Redesigning a Minibinder for ATP Synthase Subunit Delta, Trial by Trial

The target is the delta subunit of ATP synthase from Bacilli, part of the stalk that holds the enzyme's catalytic head in place. The binder is a 76-residue minibinder. The structures and outcomes below are computed by a structural model, not measured; they are likely, but nobody has verified them.

Target sequence: MSQSTVANRYAQAIYELALSNNLLAEVGADLREIKTVLATNEEFMALLTAPKISTDRKKELIAQILTGAQPIVVNMVQFLIEKKRLNELTAVADQYQALSAAAQGTADAKVYSTRELTDGERAEISAAFGKLVGKGQLNITNIIDASLIGGVRVQIGNYIFDSTVASKLEDLKRTLVG
Starting design: SRERFKARMLELADTYEREGGDEAYERLREALEENPKDRRLRRVYRVIDFIYRRARRLGKKLSRELFLDIFRVFID

Predicted structure:
């Protein structure tokens, strides 16, 4: 059963350091890398938990294994080794990713239009509809659909915001016929 | 066997001293190719190959002490 309150505290501390140093992305990439290495290569876990290797040697090994990684990440892994909590690493990395994603405030959006959106139009849509869903930005995938006639349809998760000419004409037809 | 693995580890450490880490890595890779069912050799190779490729990409060298630590752990 993965946990824990301990991993959440470690992740929060690392997140705050990364944020204050403007290194959120770099730290995230390094955490994903070490998480993947330990998940796909049990020999590394065996090496880093072996009783034959002193704690000081394990810390030196991790510095070589993570050559070029952010010091914040190396120090955190070394700390987990010292506390015999290396099994918490996956939870720390996952919680850090969640904190980092929330801070970026982004959501995926499909934007349907009759022609390719300009960069300015993308920015306006992102700002307006991002705010509507409580996010700072949208990751827009623009889909061209001439049947809309004009306007845009924005889909964010379960939300659909449809201001297309085709939809307004269909609403009018329904009122007149029905 | 355990004795054959120890002898190979000593040979690789000697290679490291005389020829450098690149040659020791190549000899390890060749040894595994010749003995693909040797579990100890496979485990050592998996760790060393990852570290070596990363160090090489970054212009760093794999330390001799790291070779020895890895051998020591997987002898049993």
């Amino acid at each position: 059963m993965s946990q824990s309150t301990v991993a959440n505290r470690y992740a929060q501390a690392i997140y705050e350091l990364a944020l204050s140093n403007n290194l959120l992305a770099e730290v995230g990439a390094d955490l994903r890398e070490i998480k993947t290495v330990l998940a796909t290569n049990e020999e590394f876990m065996a090496l880093l938990t072996a009783p034959k290797i002193s704690t000081d040697r394990k810390k030196e090994l991790i510095a070589q294994i993570l050559t070029g990684a952010q010091p914040i990440v190396v120090n955190m892994v070394q700390f987990l080794i010292e506390k015999k909590r290396l099994n918490e690493l996956t939870a720390v990395a996952d919680q850090y990713q969640a904190l980092s994603a929330a801070a970026q405030g982004t959501a995926d959006a499909k934007v349907y239009s009759t022609r390719e959106l300009t960069d300015g139009e993308r920015a306006e849509i992102s700002a307006a509809f991002g705010k509507l869903v409580g996010k700072g930005q949208l990751n827009i995938t623009n889909i061209i659909d001439a049947s809309l006639i004009g306007g845009v349809r924005v889909q964010i998760g379960n939300y659909i915001f449809d201001s297309t000419v085709a939809s307004k004409l269909e609403d009018l037809k329904r009122t007149l016929v029905g | 066997s355990r004795e054959r693995f120890k002898a190979r580890m000593l040979e690789l450490a000697d290679t490291y001293e005389r020829e450098g880490g690149d040659e020791a890595y190549e000899r390890l890779r060749e040894a595994l190719e010749e003995n693909p069912k040797d579990r100890r050799l496979r485990r050592v190779y998996r760790v060393i190959d990852f570290i070596y490729r990363r160090a090489r990409r970054l212009g760093k060298k794999l330390s001799r002490e790291l070779f020895l630590d890895i051998f020591r752990v997987f002898i049993d």

The starting design sits on the target with its third and fourth helices and the loop between them. Greasy binder side chains cover a greasy patch: Phe50 rests on the target's Val37 and Phe44, Ile51 on Phe44 and Ile65, and Val73 on Leu47, Ala50 and Ile53. Charged pairs surround it. Binder Arg43 and Arg46 form salt bridges with target Glu43, Arg54 with Glu33, Asp69 with Arg57, and Asp76 with Lys52. Each trial below changes the running best, which at first is this design.

Trial 1. The mutation is S63M, in the loop between helices 3 and 4. Predicted binding is strongly reduced, and the running best stays as it is. Ser63 makes a hydrogen bond to the target's Gln64. With Met63 the model finds no dependable placement for the binder, so no new contacts can be read. Methionine is larger and cannot replace the serine's hydrogen bond, which may be why it suits this loop poorly.

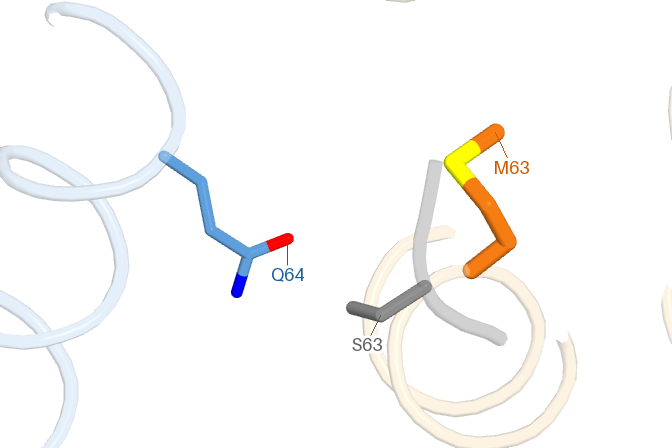
S63M, with the old side chain in gray, the new one in orange and the target's Gln64 in blue, the variant being laid onto the earlier design's pose. Here and below, any dashes link polar atoms that lie close in one sampled model; some don't hold up in repeat predictions, and the text doesn't count them.

Trial 2. The mutation is R54L, on helix 3. This variant comes out far behind in the prediction and is set aside. Arg54 forms a salt bridge with target Glu33, and its side chain hydrogen-bonds to the backbone of Ile65 and Thr67 while resting on Leu66. Leu54 keeps only a greasy contact with Ile65. Contacts from binder Val47, Leu58 and Ser63 also disappear. The likely reason is that leucine has no charge with which to answer Glu33.

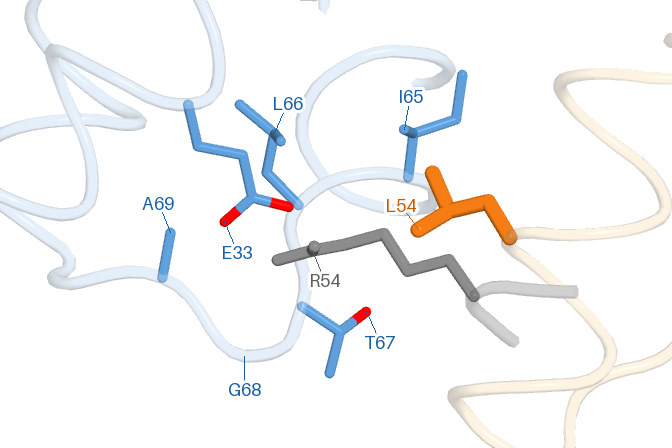
R54L beside the target's Glu33, Ile65, Leu66 and Thr67.

Trial 3. The mutation is E65D, near the start of helix 4. Predicted binding is reduced, so Glu65 remains. Both side chains are negative, and both make only marginal contact with the target's Arg57. Aspartate is shorter, but the contacts do not explain the drop.

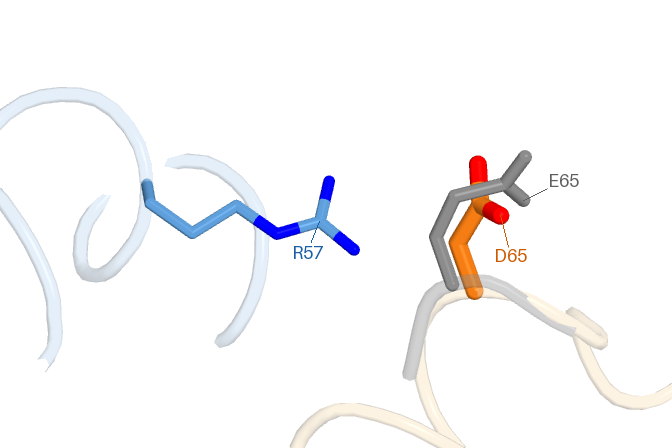
E65D beside the target's Arg57.

Trial 4. Three mutations come together: A55L on helix 3, K61S in the loop and I70V on helix 4. Predicted binding is improved, and this triple variant becomes the running best. Ala55 has no steady target contact, whereas Leu55 rests on Gln64 and Ile65. Position 61 has no steady contact before or after, and Val70 keeps its predecessor's place on Leu47. Nearby, Ile51 gains Leu61 and Arg54 gains Ile65, but Arg54 loses Leu66 and its bond to the Thr67 backbone, and Ser63 loses Gln64. The added greasy surface at position 55 may help, though the trial cannot divide the credit among the three mutations.

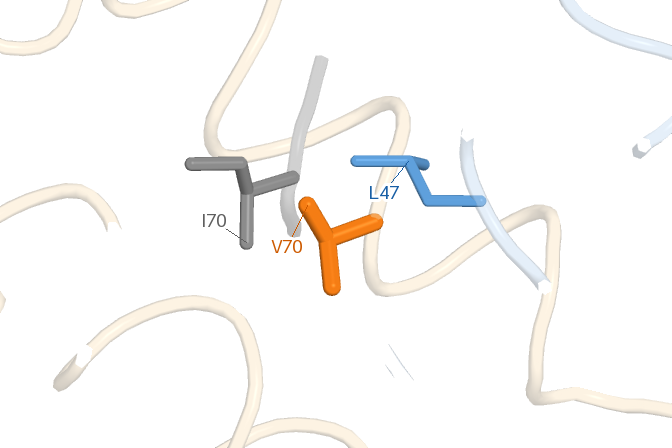
I70V beside the target's Leu47.

Trial 5. The mutations are F50S and R54Y on helix 3, with K60Y in the loop. Together they come out far behind in the prediction, and none is kept. In the running best, Phe50 covers the target's Val37, Asn41 and Phe44, Arg54 pairs with Glu33 and bonds to the Ile65 backbone, and Lys60 lies against Thr67. The variant has no trustworthy pose. Losing the positive charge opposite Glu33 may contribute, as R54L alone also does badly, but the shares of the three changes remain unknown.

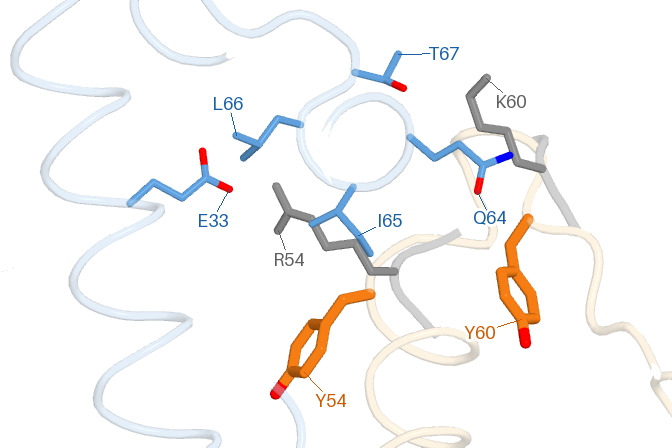
R54Y and K60Y near the target's Glu33, Gln64, Ile65 and Thr67, laid onto the earlier design's pose.

Trial 6. S63M is tried again, now on the new running best. Predicted binding is again strongly reduced, and Ser63 stays. This time the serine has no steady contact to lose, so a missing hydrogen bond cannot be the whole explanation. Methionine once more leaves the model without a reliable pose. Its size or greasiness may be unwelcome in this loop, but the contacts do not show why.

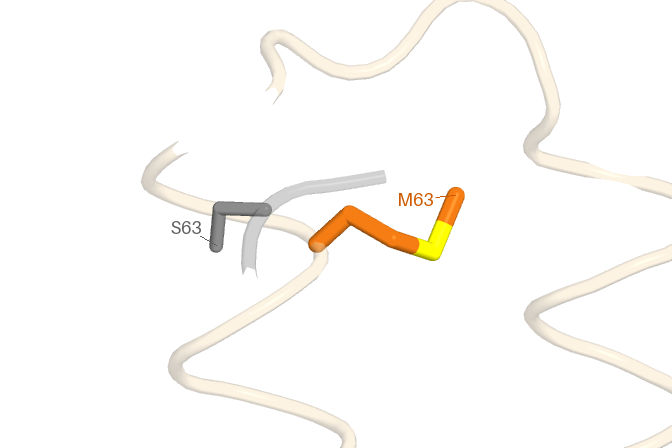
S63M in the loop, where no target residue is close enough to be drawn.

Trial 7. The mutation is K60L, in the same loop. It comes out behind in the prediction, and Lys60 is retained. The lysine lies against the target's Thr67; the leucine only grazes Thr67 and Gln64. Elsewhere, the backbone of binder Arg46 gains a hydrogen bond to Asn41, which does not make up the difference. Leucine is shorter and uncharged, and may simply reach this polar edge less well.

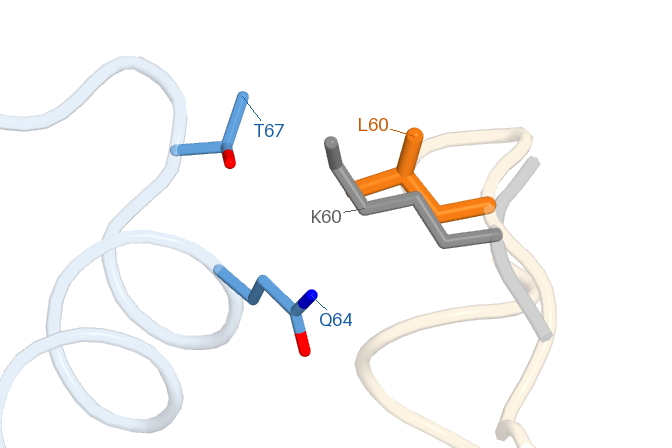
K60L beside the target's Gln64 and Thr67.

Trial 8. The mutations are V47I and L55Y on helix 3 and V70N on helix 4. Predicted binding is strongly reduced, and the running best is unchanged. Before the change, Val47 touches the target's Glu43, Leu55 covers Gln64 and Ile65, and Val70 rests on Leu47. Afterwards no pose can be trusted. A polar asparagine facing Leu47 is one plausible problem, but three changes at once leave the cause open.

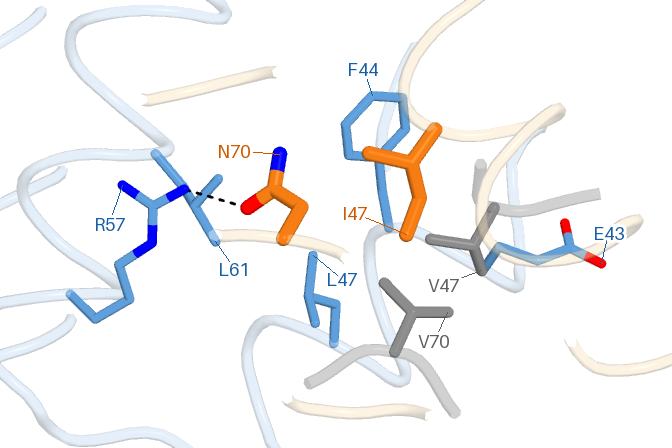
V47I and V70N near the target's Glu43, Phe44, Leu47 and Leu61.

Trial 9. The mutation is V70I, which restores the starting residue on helix 4. Predicted binding is essentially unchanged, and valine is kept. Both side chains rest on the target's Leu47. The isoleucine variant loses a hydrogen bond from the backbone of binder Glu65 to Arg57, with no clear effect. The two residues are similarly greasy, which probably makes them interchangeable here.

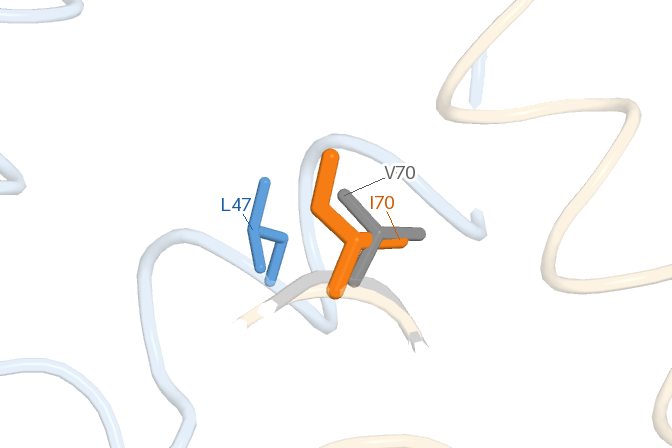
V70I beside the target's Leu47.

Trial 10. The mutation is V47A, on helix 3. This variant comes out ahead in the prediction and becomes the running best. Valine and alanine both touch the target's Glu43, so the list of contacts does not account for the gain. Alanine is smaller, and may relieve some crowding where the helix meets the target.

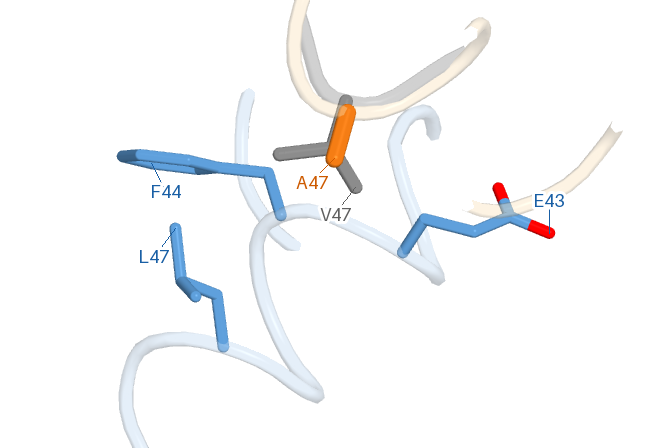
V47A near the target's Glu43, Phe44 and Leu47.

Trial 11. The mutation is L58K, towards the end of helix 3. Predicted binding is reduced, and Leu58 stays. Leucine rests on the target's Thr67. Lysine does too, and its side chain adds a hydrogen bond to the Thr67 backbone. An extra bond, then, does not guarantee a better design; the cost of burying part of a charged side chain may outweigh it.

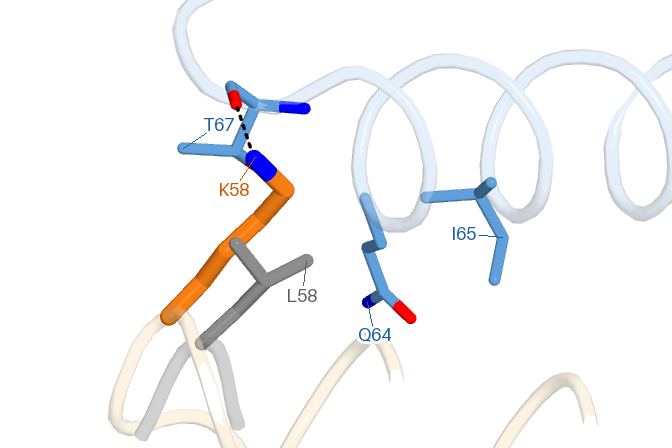
L58K near the target's Gln64, Ile65 and Thr67.

Trial 12. The mutation is A47L, on helix 3. It comes out behind in the prediction, and Ala47 is kept. Alanine touches only the target's Glu43, while leucine reaches Glu43, Phe44 and Leu47. Yet binder Ile51 loses Phe44, Val70 loses Leu47, and the backbone of Arg72 loses its hydrogen bond to Lys52; Val73 gains only Ala46. The larger side chain seems to win contacts at its neighbors' expense.

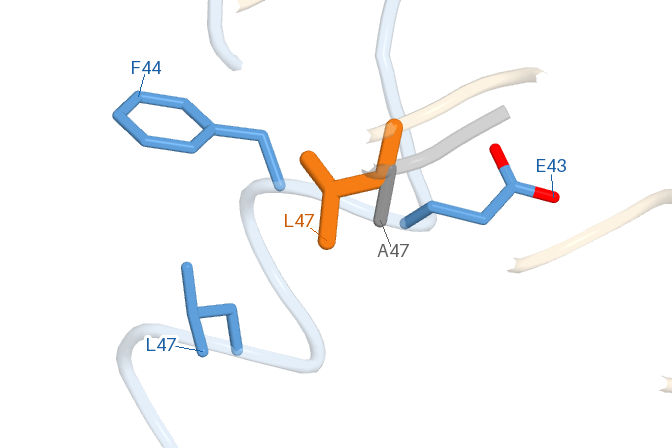
A47L beside the target's Glu43, Phe44 and Leu47.

Trial 13. The mutation is F50I, at the middle of helix 3. Predicted binding is reduced, so Phe50 remains. Phenylalanine covers the target's Val37, Asn41, Phe44 and Ile65, but isoleucine keeps only Val37 and Phe44. Binder Ile51 picks up Ile65, and the Arg46 backbone bonds to Asn41, without restoring the prediction. Isoleucine is greasy but smaller and lacks the aromatic ring, so it probably covers too little of the patch.

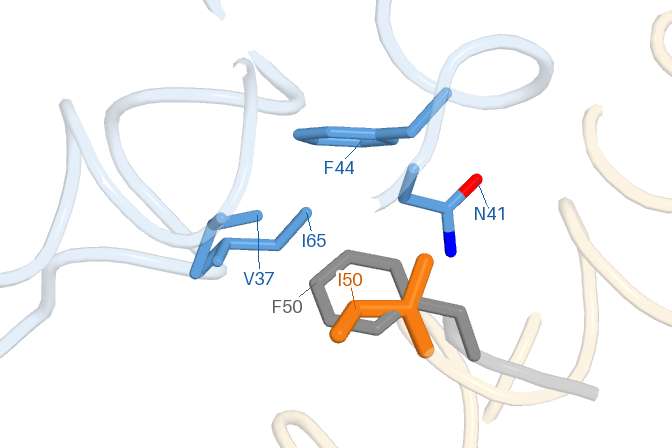
F50I beside the target's Val37, Asn41, Phe44 and Ile65.

Trial 14. The mutation is A47H, on helix 3. Predicted binding is strongly reduced, and alanine stays. Ala47 makes a small contact with the target's Glu43. Histidine leaves no pose firm enough to interpret. It is much bulkier than alanine, and size is again a reasonable suspect at this position.

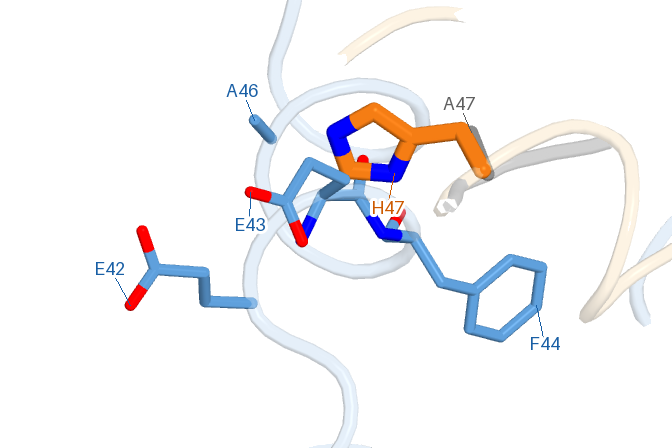
A47H near the target's Glu43, Phe44 and Ala46, laid onto the earlier design's pose.

Trial 15. The mutation is F74K, near the end of helix 4. This variant comes out far behind in the prediction, and Phe74 is kept. The phenylalanine covers the target's Glu43 and Ala46. A lysine might be expected to pair with Glu43, but the model finds no dependable pose for it. The loss of a large greasy ring probably matters more than the chance of a new charge pair.

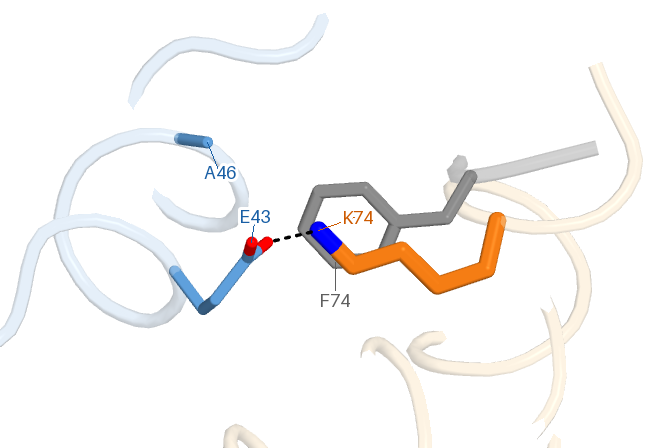
F74K beside the target's Glu43 and Ala46.

Trial 16. The mutation is I51N, on helix 3. Predicted binding is strongly reduced, and Ile51 remains. Isoleucine rests on the target's Phe44 and Leu61; asparagine touches Phe44 and Ile65. Binder Arg46, Asp69 and Phe74 gain contacts, while Leu55, Lys60 and Leu66 each lose one. A polar side chain among greasy target residues is the likely difficulty.

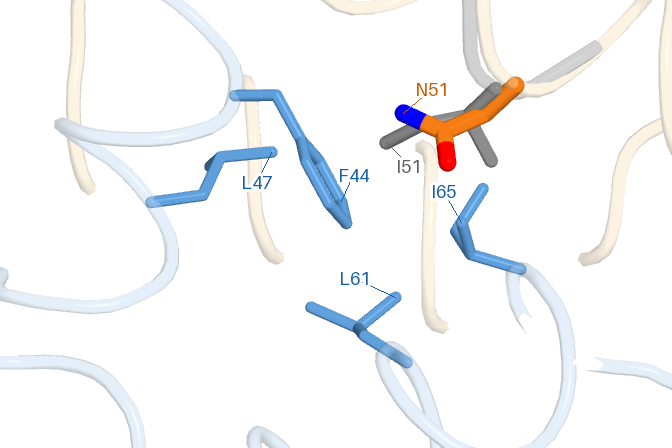
I51N near the target's Phe44, Leu47, Leu61 and Ile65.

The overall best is the variant from trial 10, which carries V47A, A55L, K61S and I70V. Its predicted binding is far better than the starting design's, and its modelled interface is confident.

Final design: SRERFKARMLELADTYEREGGDEAYERLREALEENPKDRRLRRVYRAIDFIYRRLRRLGKSLSRELFLDVFRVFID

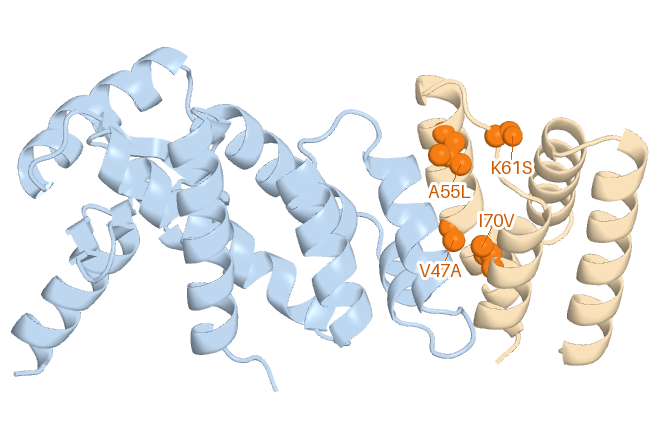
The whole final complex, with the target in pale blue, the binder in pale orange and the side chains that differ from the start as orange spheres.

What does this target want from a binder? The predictions favor a greasy center. Position 50 needs a large aromatic side chain over Val37, Asn41, Phe44 and Ile65, and position 74 needs one over Glu43 and Ala46. Position 51 should stay greasy against Phe44 and Leu61, and position 58 against Thr67. Position 70 accepts valine or isoleucine on Leu47. Leucine at 55 looks favorable over Gln64 and Ile65, though it arrived with two other mutations.

Around that center, charge should answer charge. Arginine at 54 faces Glu33, and its replacements do badly, although tyrosine was tried only in company. Arg43 and Arg46 against Glu43, and Asp69 against Arg57, look sensible in the model but were never varied. Lysine at 60 and glutamate at 65 are favored over the single replacements tried, leucine and aspartate.

Small residues matter too. Position 47 favors alanine over valine, leucine and histidine, and position 63 favors serine over methionine. What to avoid, then, is bulk at 47, methionine at 63, polar or charged side chains in the greasy center, and the assumption that one more contact always means a better predicted binder.